Client: The target is a bacterial mRNA interferase: MRGSLVTIAMQGDFGKPRPALIIQANQFSEHTSVTVLPITSTLVPAPLLRITLQPDSKNGLQKTSQVMIDKIMTVRCEKVSTAFGSIHADKMVEIERCLAVFLGIVK

The starting antibody Fv is: VH: QVQLVQSGAEVKKPGSSVKVSCKASGGTAKVYAISWVRQAPGQGLEYLGEVLMFALQINYNKKFKGRVTITADKSTSTAYMELSSLRSEDTAVYYCARTDYKRGQSVGTMAYWGQGTMVTVSS VL: DVVMTQSPLSLPVTLGQPASISCRSSQSLLDDDGDEELNWFQQRPGQSPRRLIYKASNRSSGVPDRFSGSGSGTDFTLKISRVEAEDVGVYYCMQSLSKTPTFGQGTKLEIK

Where do they meet?

Consultant: The site spans target strand residues, including T7, R18, P19 and F84, and loops around K16, S41, Q62 and K79. All structures and outcomes here are computed, not measured. Binder residues carry VH or VL, unprefixed residues are the target's, and numbering is sequential along each chain.

Client: What about VH A55->D with VH R103->G?

Consultant: VH A55, in CDR-H2, packs against K79 and bonds to it through its own backbone. VH R103, in CDR-H3, hydrogen-bonds to G60's backbone and rests on Q62 and F84. Predicted affinity is higher, making this design the reference for comparison and further substitutions. The aspartate forms a salt bridge with K79, while the glycine only grazes the target. Either could be responsible.

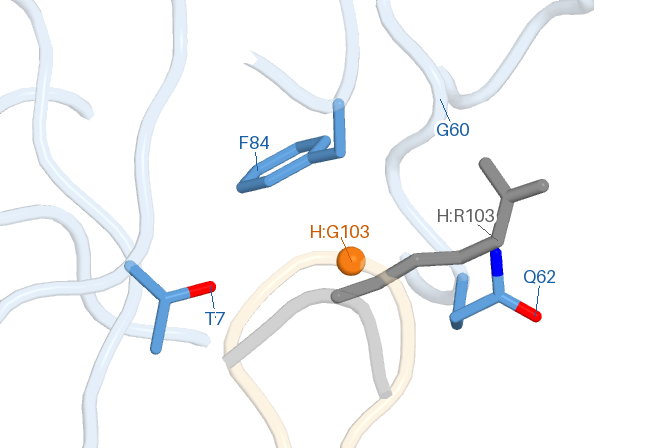
VH R103->G near T7, G60, Q62 and F84, with the old side chain gray, the new orange and target residues blue. The close-ups each come from a single predicted structure, whose polar contacts are dashed; the description keeps to bonds found in a majority of the models.

Client: And VH L52->D with VL G34->S?

Consultant: VH L52 lies against P17; VL G34 has no steady contact. The modelled interaction gets weaker. The serine hydrogen-bonds to T42, but the aspartate scarcely reaches P17, so lost nonpolar packing may outweigh the gain.

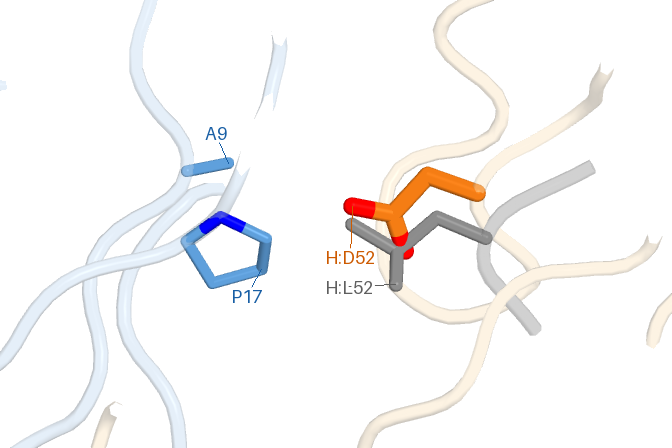
VH L52->D beside A9 and P17.

Client: How about VH G103->L with VL K99->N?

Consultant: The glycine skims P19, G60 through Q62, and F84; VL K99 pairs with D13. The modelled interface deteriorates sharply. Leucine packs against Q62 and F84, while asparagine gives up the salt bridge. Both could contribute.

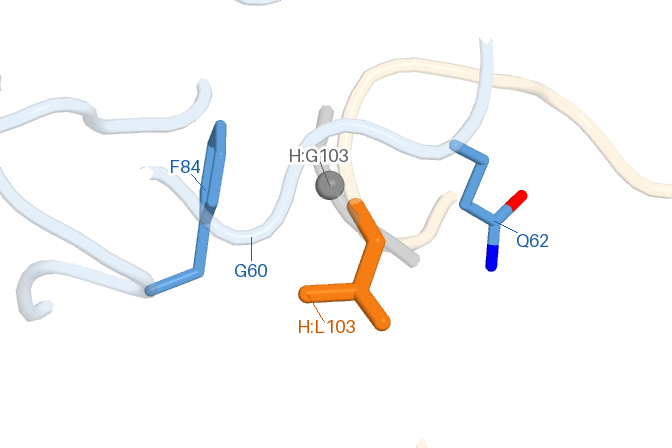
VH G103->L with G60, Q62 and F84.

Client: What does VH G103->Y do?

Consultant: Replacing the lightly touching glycine, it underperforms in silico. The ring meets Q62 and F84, but VH K102 loses its packing on Q62 and VH Q105 its hydrogen bond to S41, suggesting that bulk displaces the loop.

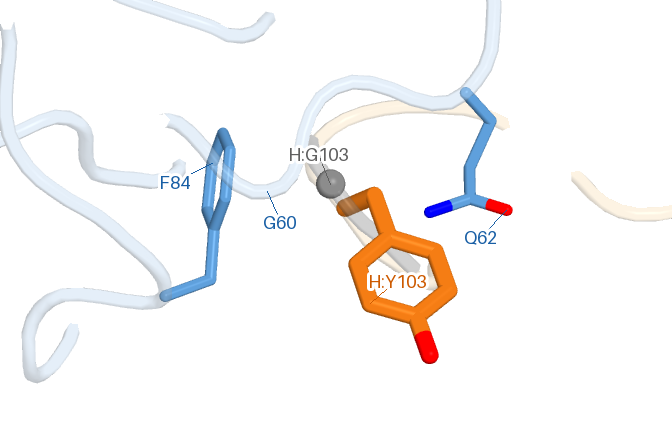
VH G103->Y near G60, Q62 and F84.

Client: And VH G103->D with VL D32->A?

Consultant: The glycine sits by Q62, and VL D32, in CDR-L1, bonds to T42 through its backbone. Predicted affinity is lower. The new aspartate hydrogen-bonds to Q62, but the same neighboring CDR-H3 contacts disappear, and alanine hardly touches T42. Either loss might matter.

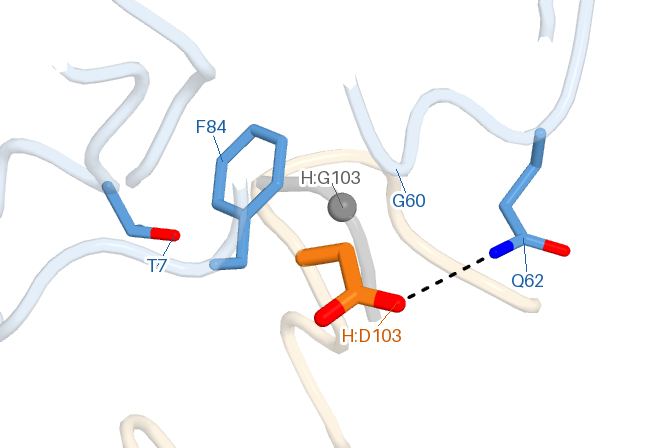
VH G103->D among T7, G60, Q62 and F84.

Client: What of VH Y101->F with VL D33->I?

Consultant: VH Y101 rests on P17, and VL D33 hydrogen-bonds to S41's backbone. This pair weakens the modelled interaction. Phenylalanine keeps the proline contact, while isoleucine packs against S41 without bonding, plausibly the costlier change.

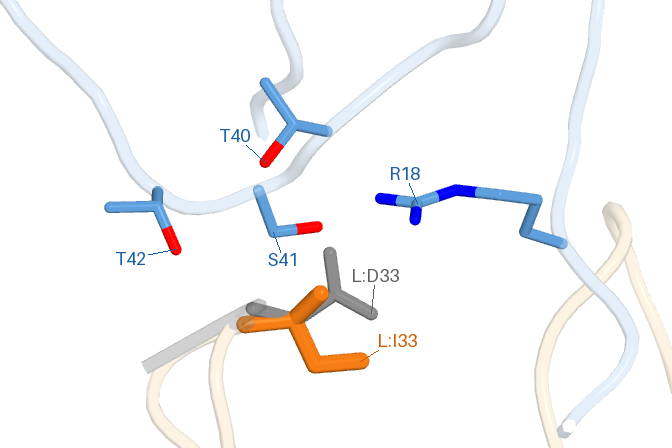
VL D33->I beside R18, T40, S41 and T42.

Client: How does VH G103->Q fare?

Consultant: Again the glycine makes only glancing contacts, and with glutamine the modelled interface deteriorates. It hydrogen-bonds to Q62 and lies against F84, yet VH Q105 loses S41. A polar side chain apparently disturbs the loop too.

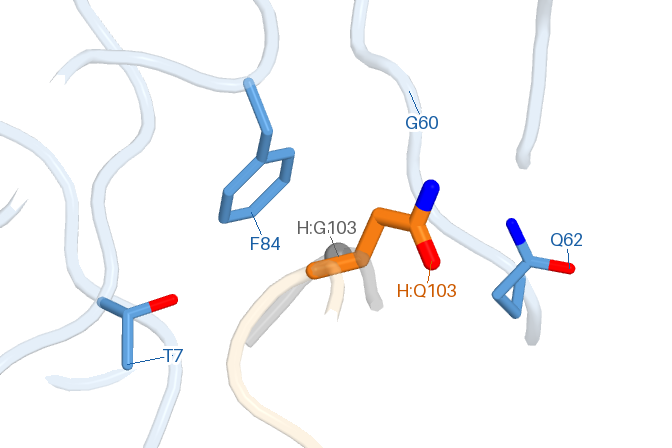
VH G103->Q near T7, G60, Q62 and F84.

Client: And VH D55->A?

Consultant: The aspartate packs against K79 and pairs with its charge. Predicted affinity is much higher with alanine, and this becomes the reference. The packing stays and the backbone hydrogen bond to K79 returns, probably worth more than a salt bridge that costs both charges some hydration. Only VH R103->G now differs from the start, so it accounts for the earlier gain.

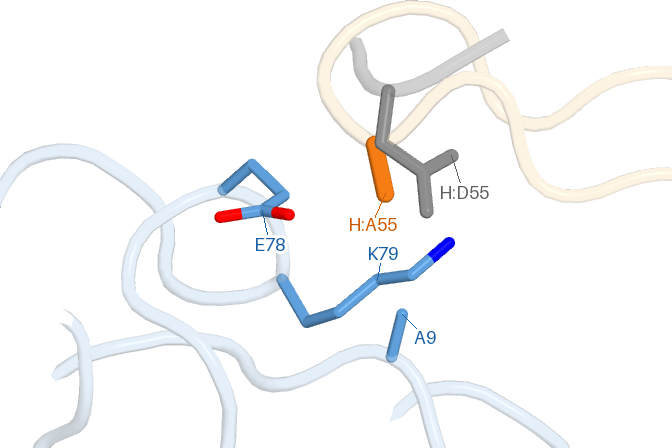
VH D55->A beside A9, E78 and K79.

Client: What about VH V31->W with VH G104->M?

Consultant: VH V31, in CDR-H1, contacts T7; VH G104 brushes T7, P17 through P19, and F84. The design underperforms badly in silico. No reliable pose emerges, so crowding by the larger side chains is only a guess.

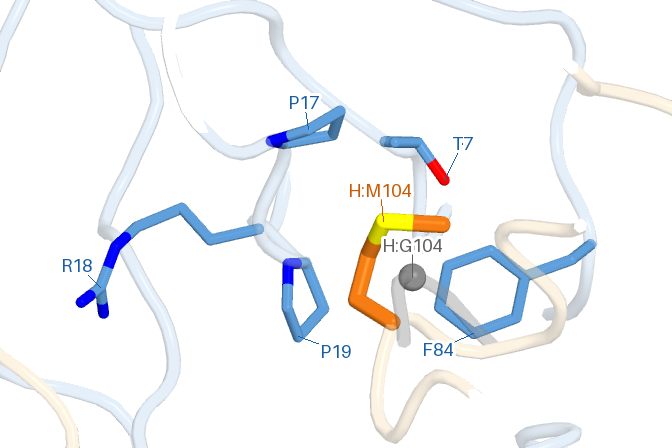
VH G104->M with T7, P17, R18, P19 and F84.

Client: And VH G103->M with VL D35->Q?

Consultant: The glycine grazes the patch around Q62, and VL D35 forms a salt bridge with K63. The modelled interaction gets much weaker. Methionine lies against G60, Q62 and F84, while neutral glutamine nearly leaves K63. Added bulk and lost charge may both hurt.

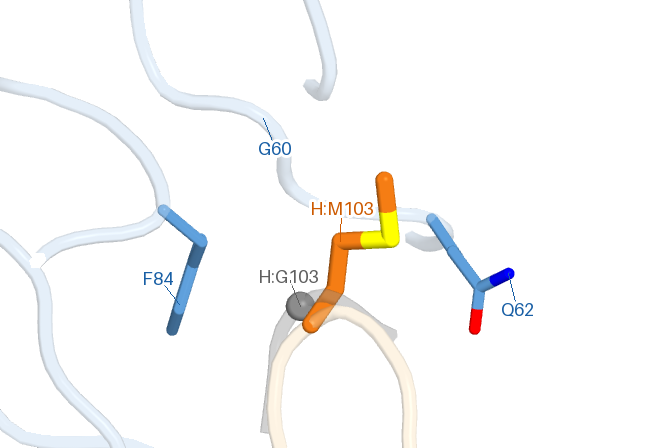
VH G103->M near G60, Q62 and F84.

Client: What happens with VH T109->G and VL L97->V?

Consultant: VH T109 has no steady target contact; VL L97, in CDR-L3, bonds to K16 through its backbone. This design outperforms the reference in silico and replaces it. Neither new residue steadily touches the target, but VL D33 gains a salt bridge with R18. The effect may be indirect, through loop positioning, and cannot be assigned to either substitution.

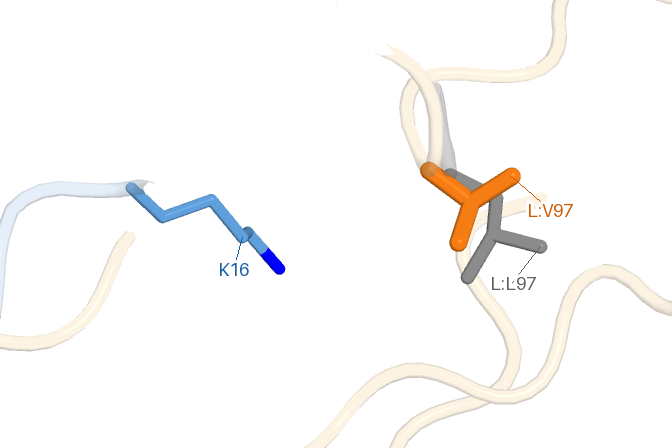
VL L97->V shown with K16.

Client: And VH Q105->I?

Consultant: The glutamine hydrogen-bonds to S41. Predicted affinity is about the same, so the reference stays. Isoleucine packs against Q62 and K63 while VL D33 gains a hydrogen bond to S41, perhaps an even trade.

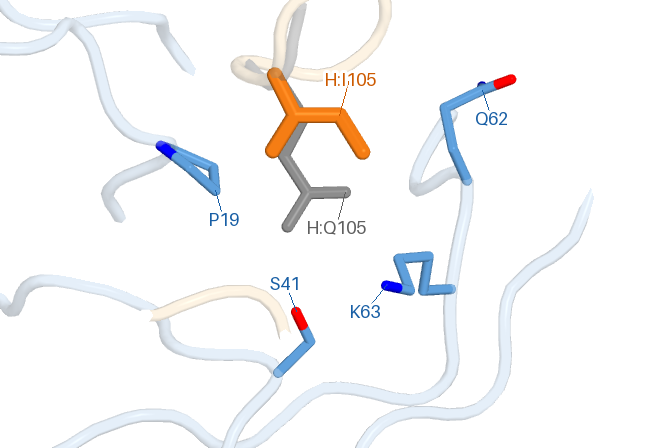
VH Q105->I among P19, S41, Q62 and K63.

Client: How about VH I58->P with VH K102->I?

Consultant: VH I58 just reaches F14, and VH K102 leans on Q62. The modelled interaction is essentially unchanged, and neither is carried forward. Proline makes no steady contact, while isoleucine keeps the Q62 packing, which seems not to need a charge.

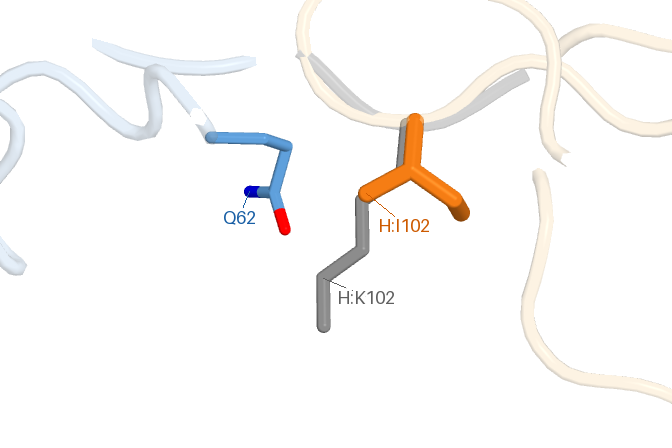
VH K102->I beside Q62.

Client: What does VH G103->L do alone?

Consultant: The glycine still only skims the surface around Q62 and F84. With leucine, predicted affinity is far lower. It packs against G60, L61, Q62 and F84, but VH K102 loses Q62, VH Q105 loses S41, and VL D33 loses its R18 salt bridge. The loop probably needs glycine's small size or backbone freedom to seat its neighbors.

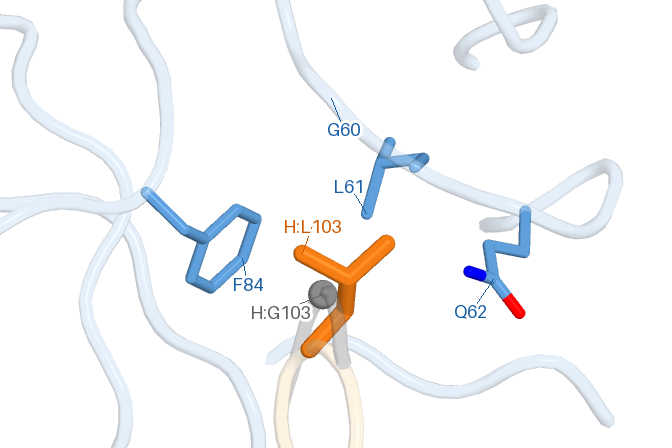
VH G103->L with G60, L61, Q62 and F84.

Client: And VH A55->N with VH G104->D?

Consultant: The alanine holds K79 by packing and a backbone bond; the glycine lies lightly near P19. The modelled interface deteriorates severely. Aspartate meets P19 and L61 and hydrogen-bonds to S65 and the backbones of Q62 and K63, but asparagine scarcely touches K79. That loss, or a charge against nonpolar residues, could explain it.

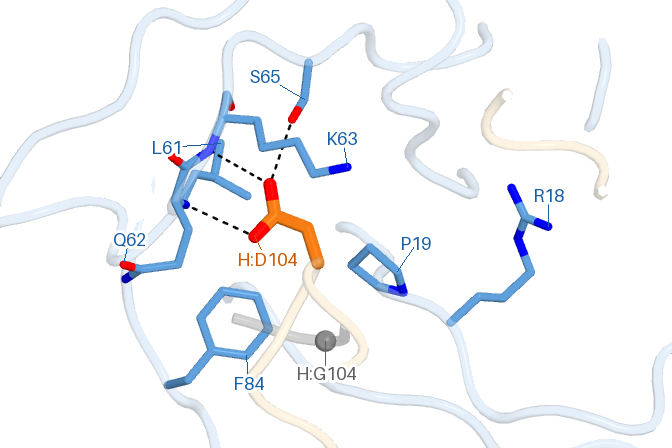
VH G104->D near P19, L61, Q62, K63 and S65.

Client: What about VH F54->Y with VH G103->E?

Consultant: VH F54 covers K79, V80 and S81, while the glycine brushes Q62 and F84. In silico, the pair underperforms by a wide margin. Tyrosine keeps the ring's contacts. Glutamate hydrogen-bonds to Q62 as VH K102 and VH Q105 lose their partners, a pattern that implicates VH position 103 without clearing the tyrosine.

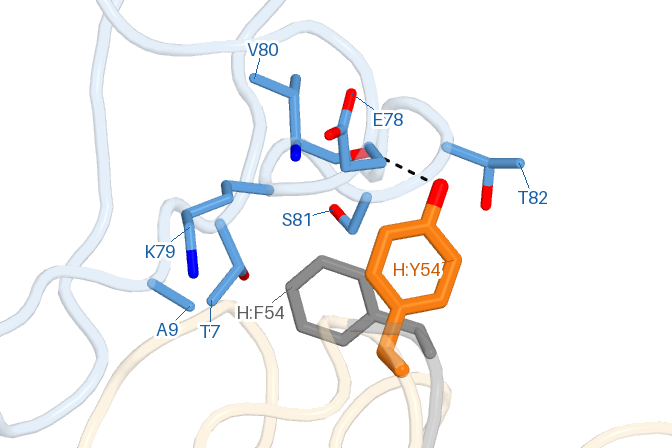
VH F54->Y beside A9, K79, V80 and S81.

Client: And VH G104->W?

Consultant: This glycine makes only faint contact with T7, P17 through P19, and F84. The modelled interaction becomes far weaker. Tryptophan presses against R18, P19 and F84, while the VL D33 salt bridge and VH Q105 hydrogen bond vanish. There is probably too little room for it.

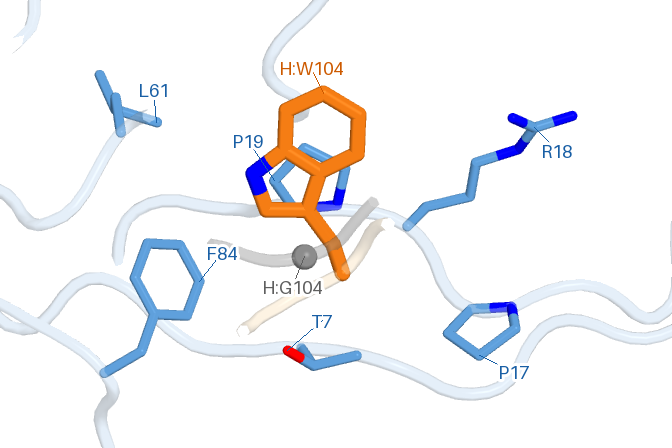
VH G104->W among T7, P17, R18, P19, L61 and F84.

Client: Which design ranks highest overall?

Consultant: The one carrying VH R103->G, VH T109->G and VL L97->V: VH: QVQLVQSGAEVKKPGSSVKVSCKASGGTAKVYAISWVRQAPGQGLEYLGEVLMFALQINYNKKFKGRVTITADKSTSTAYMELSSLRSEDTAVYYCARTDYKGGQSVGGMAYWGQGTMVTVSS VL: DVVMTQSPLSLPVTLGQPASISCRSSQSLLDDDGDEELNWFQQRPGQSPRRLIYKASNRSSGVPDRFSGSGSGTDFTLKISRVEAEDVGVYYCMQSVSKTPTFGQGTKLEIK

Its predicted affinity is far higher than the start's, and its interface is modelled with confidence.

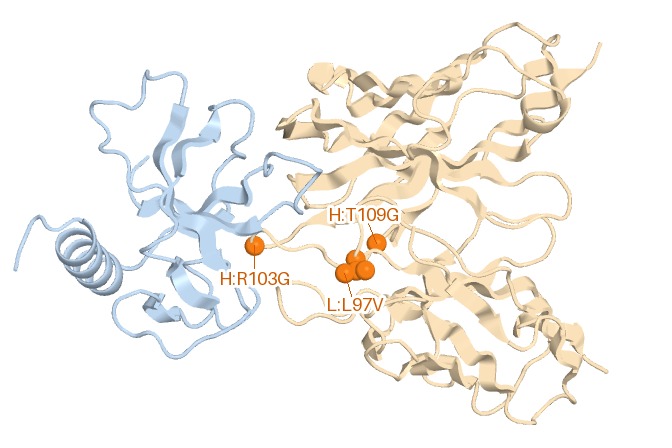
The whole final complex, target pale blue and binder pale orange, with side chains that differ from the start as orange spheres.

Client: So what does this target want from a binder?

Consultant: The predictions favor glycine at VH 103 and VH 104, facing P19 and F84, and alanine at VH 55, with its backbone bonded to K79. Nonpolar and aromatic side chains supply the packing: VH V31 on T7, VH L52 and VH Y101 on P17, and VH F54 across K79 through S81.

They also favor an acidic CDR-L1, where VL D31 and VL E37 meet K16, VL D33 meets R18, and VL D35 meets K63, though none is varied alone. VH G109 and VL V97 help as a pair, while VH 102 and VH 105 tolerate isoleucine.

They argue against acids at VH 55 and probably VH 52, against stripping CDR-L1 of its charges, and above all against enlarging VH 103 or VH 104, where new contacts tend to cost existing ones.